Student: The target is a bacteriocin immunity protein from Schleiferilactobacillus harbinensis: MERKELIDLLKQMQFNQPNEKSMIDESIAALTAGNNVHQVLMNLGLQLNKLAVSRKISPEGLKLYMRLIKANQPTRSEAFGLSTLSWFPK

The starting design is a 77-residue minibinder: SLEEIKEAIKEIIQKAKENGGSPELIKTLESNLQVVEEEEEEAEEESEEAREELEELAELILQFSIMILQYIINQNQ

Here is the predicted structure of the unmutated complex.
């Protein structure tokens, strides 16, 4: 369900940049092959982060980047670990 | 503010190292901090519009840096 929903999302998005399309196709292939969903998401996020910081990310790539960030809300355990940051709400 | 974002990323880097983050993830976090620092110096001398655009990008960079730290913590839990 989570795996299928991610595959469906990636297939719905249209990418004109060949490098971004390749990232998406590789991620779909990895999900279909049964690779760990969290690892596929992080690897995709790392690639998009490189494009974003270099100002080479397309509008479509930026939308995916933001969606991945939003979808990764912290669990209660992760929120507890994050509470040691001076600026994080306790 | 950009100063708050930079300090937040520095704390994230420290916590990521303490939680055993991989060299790849630590390098990504350090690169994220460096980008914000370099862009801030350039934007301060240009325009308010350039500064606002940098703040939007820096907020996204911070949010992804938080995502990296969450990933590291989850792998150790």
């Amino acid at each position: 369900m989570e795996r299928k929903e991610l595959i469906d999302l990636l297939k719905q998005m249209q990418f004109n940049q060949p490098n971004e399309k390749s990232m998406i196709d590789e991620s779909i292939a990895a999900l279909t092959a049964g690779n760990n969903v969290h690892q596929v998401l992080m690897n995709l996020g790392l690639q998009l982060n490189k494009l974003a910081v270099s100002r080479k990310i397309s509008p479509e790539g930026l939308k995916l980047y933001m969606r991945l960030i939003k979808a990764n809300q912290p669990t209660r355990s992760e929120a507890f670990g994050l509470s040691t940051l001076s600026w994080f709400p306790k | 503010s950009l100063e708050e974002i930079k300090e937040a990323i520095k704390e994230i880097i420290q916590k990521a190292k303490e939680n055993g983050g991989s060299p790849e993830l630590i390098k990504t976090l350090e690169s994220n901090l460096q980008v914000v620092e370099e862009e801030e110096e350039e934007a301060e001398e240009e325009s308010e519009e350039a500064r606002e655009e940098l703040e939007e990008l820096a907020e996204l960079i911070l949010q992804f840096s938080i995502m990296i730290l969450q990933y590291i913590i989850n792998q150790n839990q």

How does it sit?

Tutor: Helix 1 lies against the target's L85–W87 loop, and helix 2 runs past target L46, N49, V53 and R55. Helix 3 covers a largely hydrophobic patch including target M42, Y65 and I69. All structures here are modelled, and effects on binding are predicted from those interfaces rather than measured.

Student: The first trial swaps E11→W and I68→V in the binder. What happens?

Tutor: The pair is computed to be unfavorable against the parent sequence, meaning the best design so far. Binder E11 hydrogen-bonds to target S86 and W87, whereas tryptophan only grazes target L82. Valine keeps the isoleucine's contact with target M42, so the lost hydrogen bonds seem the likelier cause.

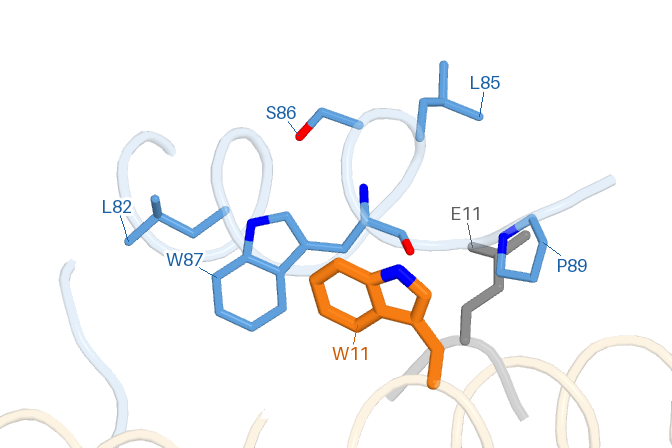
E11→W near target L82, S86 and W87, with the old side chain gray, the new one orange and target residues blue. Dashes in these pictures mark polar contacts in a single prediction; the text follows the consensus of the predictions, so the two can differ.

Student: What about F64→Y with Y71→F?

Tutor: That is computed to be strongly unfavorable. Binder F64 nestles among target G45, L46, N49, Y65 and I69, while binder Y71 rests on target H38 and M42. The variant cannot be placed reliably. An added hydroxyl at position 64 may be hard to bury, though neither swap is isolated.

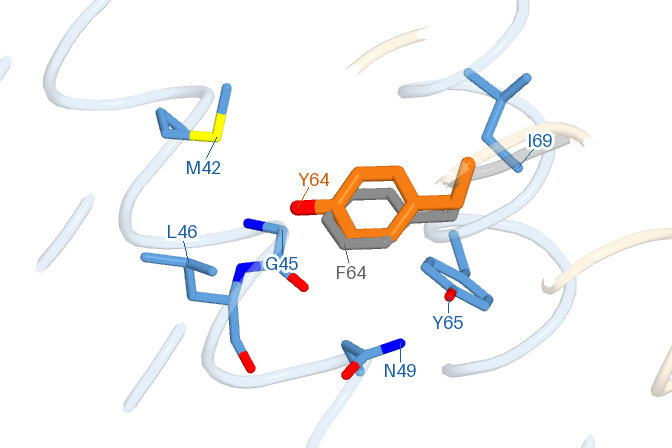
F64→Y among target G45, L46, N49 and Y65.

Student: And F64→Y with E11→L?

Tutor: It too is computed to be very unfavorable, with no dependable bound structure. Leucine cannot make glutamate's hydrogen bonds to the target loop, but suspicion also falls on the recurring tyrosine.

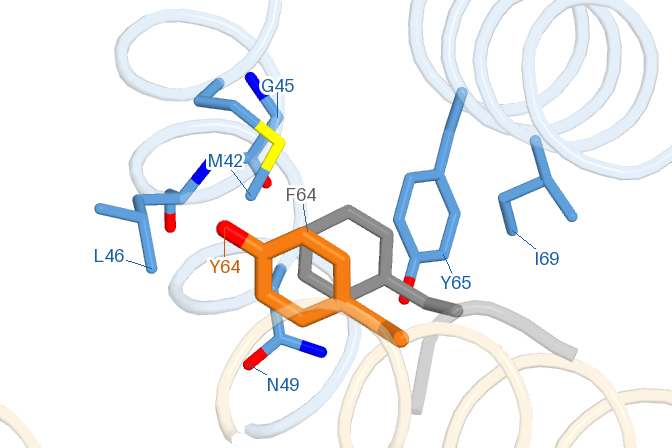
F64→Y beside target M42, Y65 and I69.

Student: How do E11→R and Q70→P fare?

Tutor: They are computed to be unfavorable. Arginine merely brushes target W87, without the former hydrogen bonds, and proline gives up glutamine's contact with target P74. Proline may also distort helix 3, where F64 loses touch with target I69.

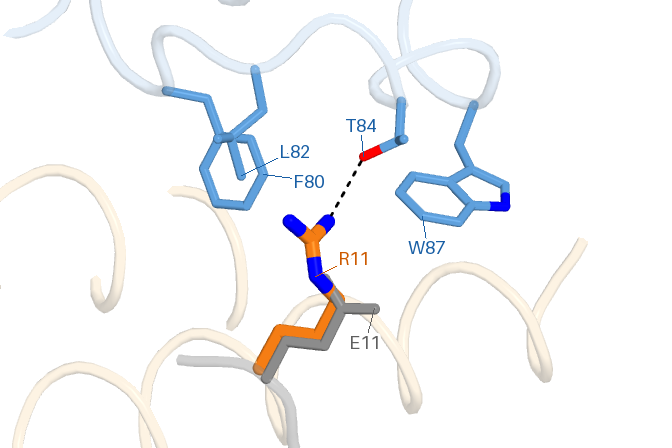
E11→R near target L82 and W87, with the old binder overlaid on the new pose.

Student: What comes of A8→G and L25→Q?

Tutor: This trial is computed to be markedly unfavorable. Glycine retains little of alanine's packing on target W87, and glutamine leaves target L46, as does binder T28. Both swaps strip away nonpolar contact, and glycine may loosen helix 1.

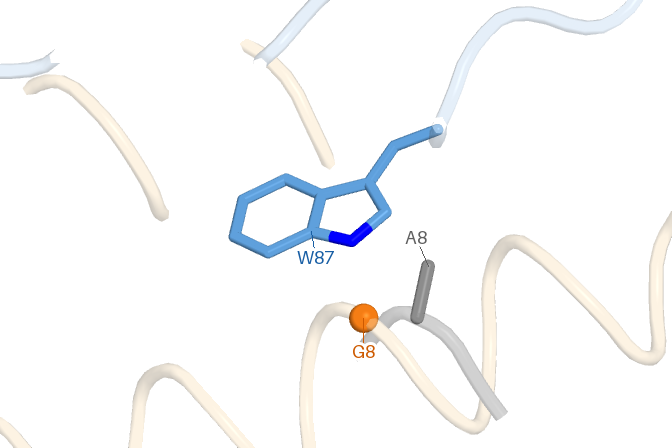
A8→G next to target W87.

Student: Suppose L25→I accompanies F64→Y?

Tutor: The result is computed to be strongly unfavorable, and its placement is uncertain. Isoleucine preserves hydrophobic character at the position facing target L46. Every pairing with tyrosine at 64 behaves alike, suggesting that the site resists its hydroxyl.

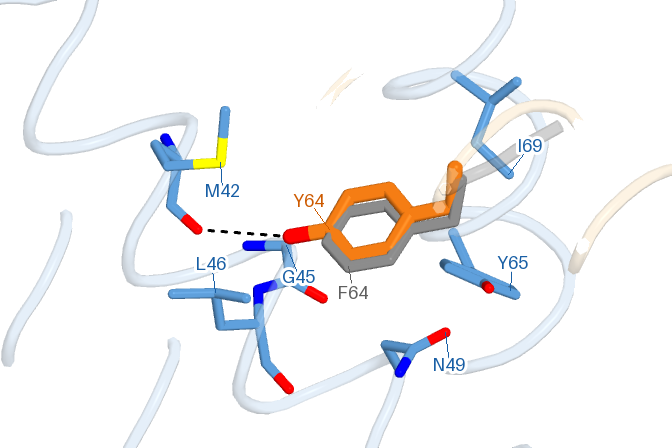
F64→Y with target G45, L46 and I69.

Student: What about E24→M with L25→Q?

Tutor: They are computed to be highly unfavorable. In the parent sequence, E24 skims target L46 and L25 packs against it. The variant gives no trustworthy contacts, but both trials with L25→Q hint that a polar amide suits this spot poorly.

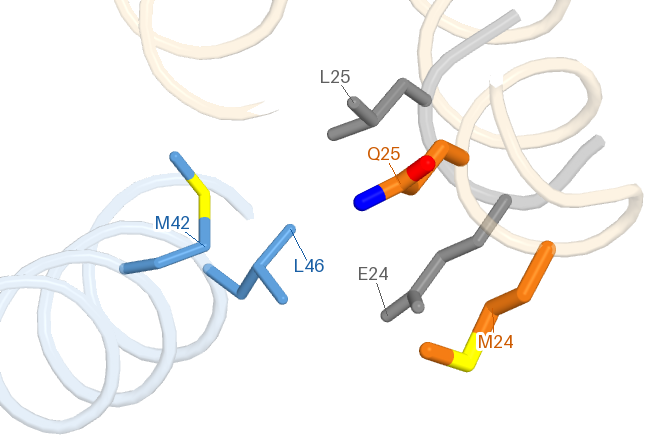
L25→Q and E24→M near target M42 and L46.

Student: And K15→M with N74→P?

Tutor: That pair is computed to be very unfavorable. Methionine loses lysine's packing on target L85, and proline drops a faint contact with target E78. Binder Y71 also leaves target H38, perhaps because proline frays the end of helix 3. A new salt bridge from binder E42 to target R55 does not compensate.

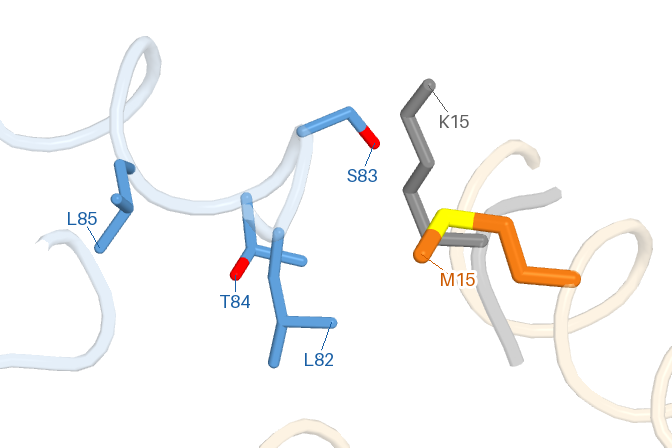
K15→M beside target L82 through L85.

Student: What do L54→F and L57→F do?

Tutor: They are computed to be favorable, and both enter the parent sequence. Position 57 moves its packing from target R55 to A52, while position 54 still only grazes R55. Binder I68 gains target L46, although binder I61 and Y71 lose some packing. A broad ring may cover the small alanine well, but the swaps share the credit.

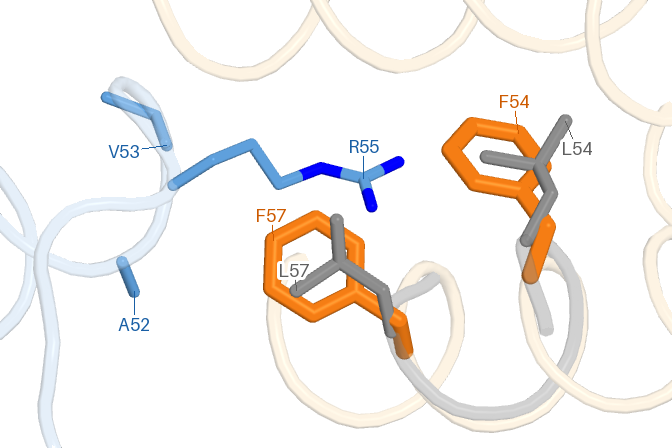
L57→F and L54→F near target A52, V53 and R55.

Student: How about E52→K and Q63→N?

Tutor: The effect is computed to be about neutral, so neither is kept. Binder position 52 has no lasting target contact either way. The shorter asparagine loosens glutamine's packing on target I69, apparently at little cost.

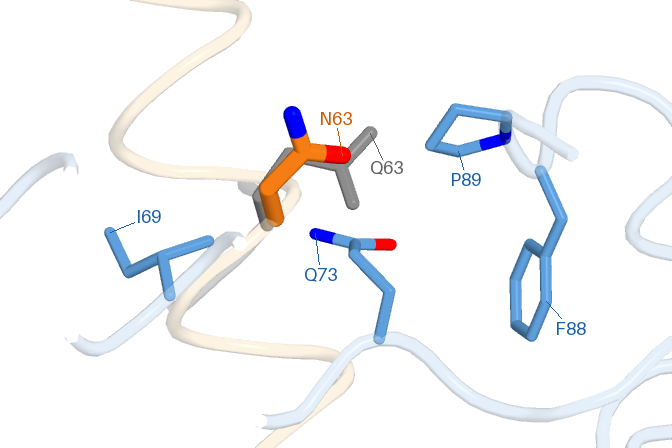
Q63→N near target I69, Q73 and P89.

Student: And F64→Q with M67→K?

Tutor: Those are computed to be strongly unfavorable, leaving no reliable docking. In the parent sequence, M67 lies on target M42, I69 and N72, adjoining the patch under binder F64. Burying an amide and a charge there is probably costly.

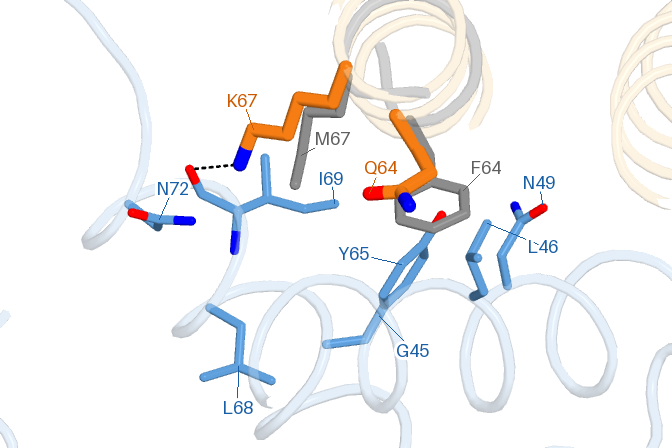
F64→Q and M67→K among target L46, Y65, I69 and N72.

Student: What follows from E11→L and M67→S?

Tutor: The trial is computed to be unfavorable. Leucine still lies against target W87 but loses the hydrogen bond, and binder A8 leaves that ring. Serine scarcely reaches target M42, N72 and Q73, so it seems too small to replace methionine.

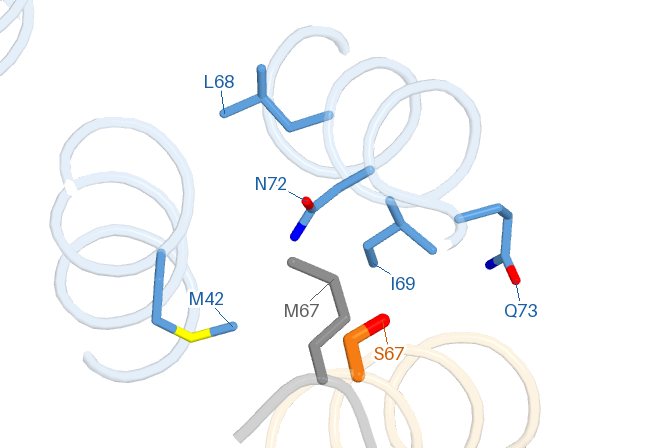
M67→S near target M42, N72 and Q73.

Student: And F54→S with M67→G?

Tutor: These are also computed to be unfavorable. Serine loses the light touch on target R55, and glycine only skims target Y65 and I69. The binder shifts, with its F57 moving from target A52 to V53 and R55. Methionine's bulk may help seat helix 3.

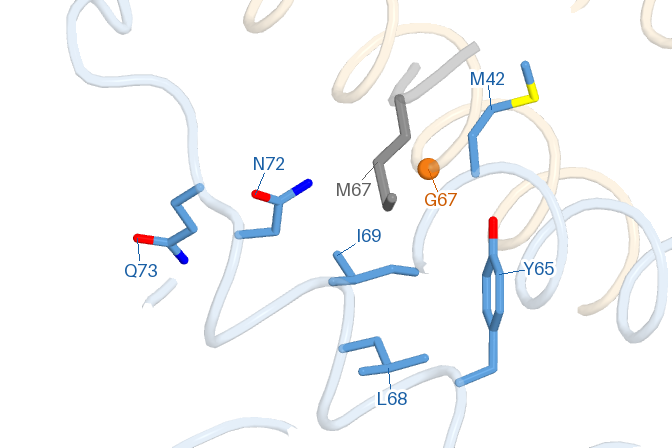
M67→G near target M42, Y65 and I69.

Student: What happens with I61→K and Q70→M?

Tutor: They are computed to be highly unfavorable, and no convincing complex emerges. Beforehand, binder I61 lightly meets target N49, V53 and Y65, and binder Q70 brushes target F80. Lysine may bring charge too near the hydrophobic center, though such faint contacts cannot settle it.

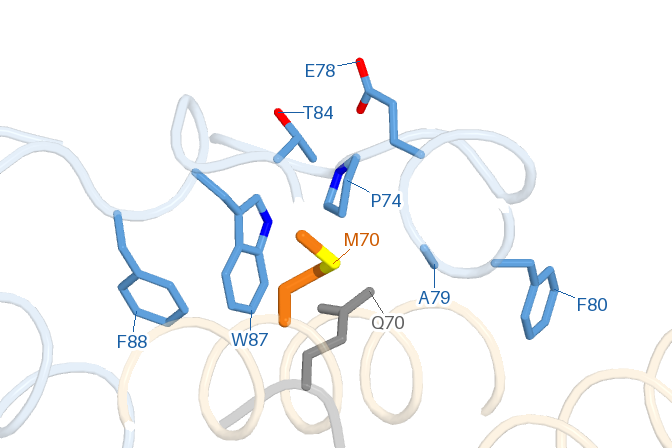
Q70→M near target P74, F80 and W87.

Student: What about K15→A and N32→A?

Tutor: This is computed to be very unfavorable, with the bound arrangement unresolved. Binder K15 only grazes target L82 in this parent sequence, whereas binder N32 hydrogen-bonds to target N49. Alanine's methyl group cannot make that bond, which is a plausible cause.

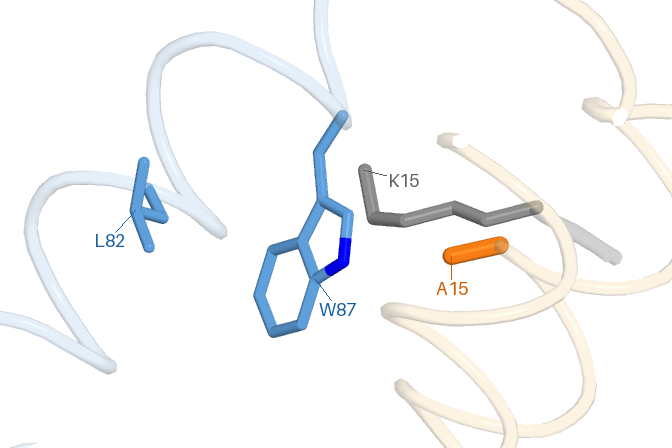
K15→A near target L82 and W87.

Student: How does Q63→N fare alongside I66→K?

Tutor: The pair is computed to be favorable and joins the parent sequence. Asparagine again loosens the contact with target I69, but lysine lies against target W87, where isoleucine has no steady contact. The binder shifts, bringing its I68 onto target M42 and its Y71 onto target H38. Since Q63→N also appears in a neutral trial, lysine is the likelier contributor, perhaps because its long, charged side chain suits an aromatic face.

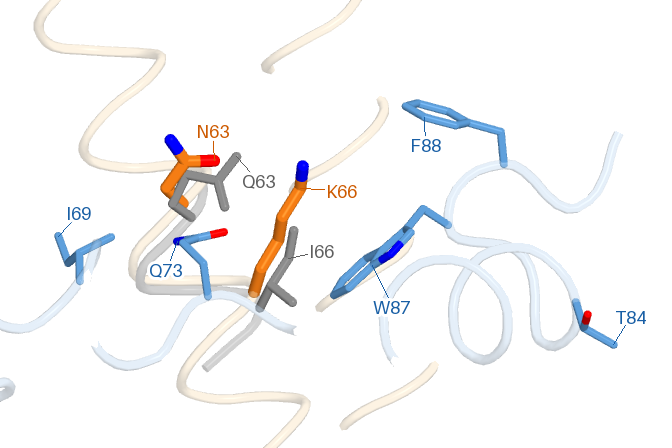
Q63→N and I66→K near target I69, Q73 and W87.

Student: And E42→K with I61→L?

Tutor: They are computed to be favorable, and both carry forward. Lysine gives up glutamate's marginal contact with target R55, and leucine rests on target V53 as isoleucine does. Binder N63 gains a backbone hydrogen bond to target Q73, and binder F64 regains target M42. The swapped residues' own contacts explain little, so helix 3 may simply settle better.

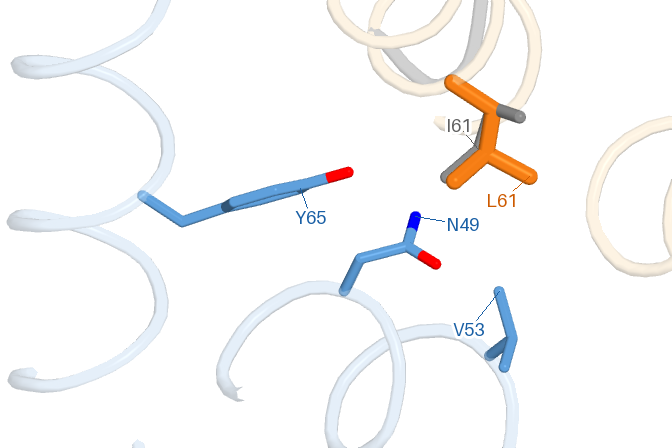
I61→L near target N49, V53 and Y65, with the old binder overlaid on the new pose.

Student: What do E53→L and F64→M give?

Tutor: Together they are computed to be strongly unfavorable. Binder E53 now packs against target L85 and hydrogen-bonds to target S86, and leucine does neither. Methionine keeps most of phenylalanine's neighbors but loses target M42, and the bond to target Q73 disappears. Either the lost loop anchor or the missing ring could be responsible.

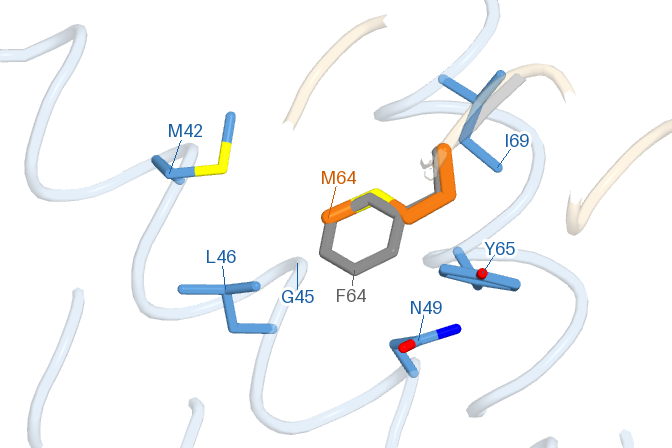
F64→M among target M42, L46 and Y65, with the old binder overlaid on the new pose.

Student: And S31→T with E56→A?

Tutor: That is computed to be roughly neutral, so the parent sequence stands. Threonine firms up a light contact with target V53. Alanine packs against target F80 and L82, where glutamate only brushes F80. The added contacts bring no clear predicted gain.

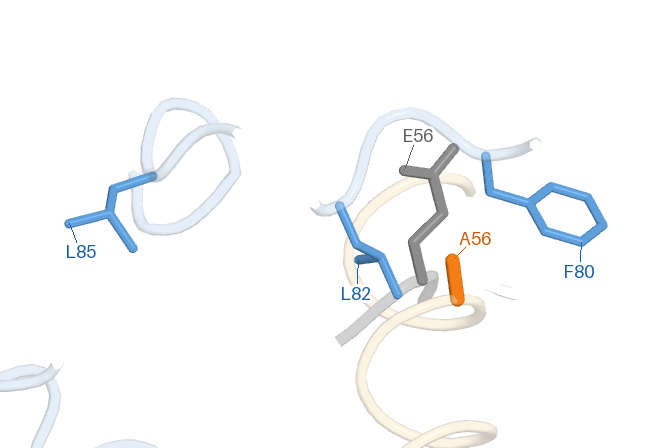
E56→A near target F80, L82 and L85.

Student: Which design is best overall?

Tutor: The one carrying E42→K, L54→F, L57→F, I61→L, Q63→N and I66→K. It is computed to be far more favorable than the start, with a confidently predicted interface: SLEEIKEAIKEIIQKAKENGGSPELIKTLESNLQVVEEEEEKAEEESEEAREEFEEFAELLLNFSKMILQYIINQNQ

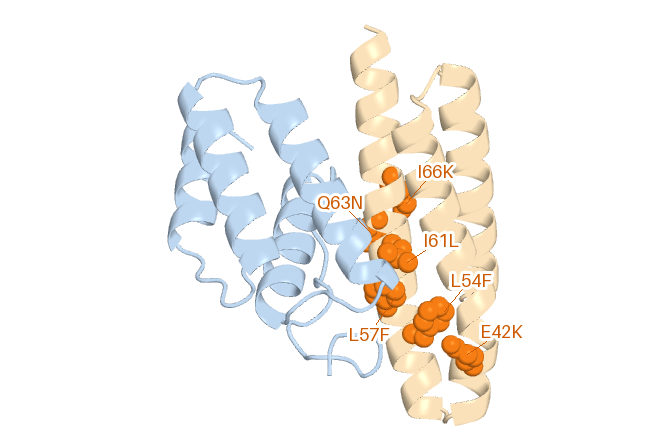
The final complex, with the target pale blue, the binder pale orange and side chains that differ from the start as orange spheres.

Student: So what does this target want from a binder?

Tutor: The predictions favor a hydrophobic center on helix 3, with phenylalanine at 64 over target G45, L46 and Y65, and methionine at 67 against target L41, M42 and N72. Around them, binder F57 and L61 cover target A52 and V53, binder L60 meets target M66 and I69, and binder I68 and Y71 rest on target M42. Position 25 is best left nonpolar for target L46.

At the rim, they favor matched polar partners: binder N32 with target N49, binder E39 with target R55, and binder E53 with target S86. Target W87 takes packing from binder F54, and lysine at binder position 66 appears helpful.

With the caution that all swaps come in pairs, the predictions disfavor a hydroxyl or amide at 64, small or charged residues at 67, lysine at 61, proline in helix 3, and trading away hydrogen bonds for nonpolar side chains.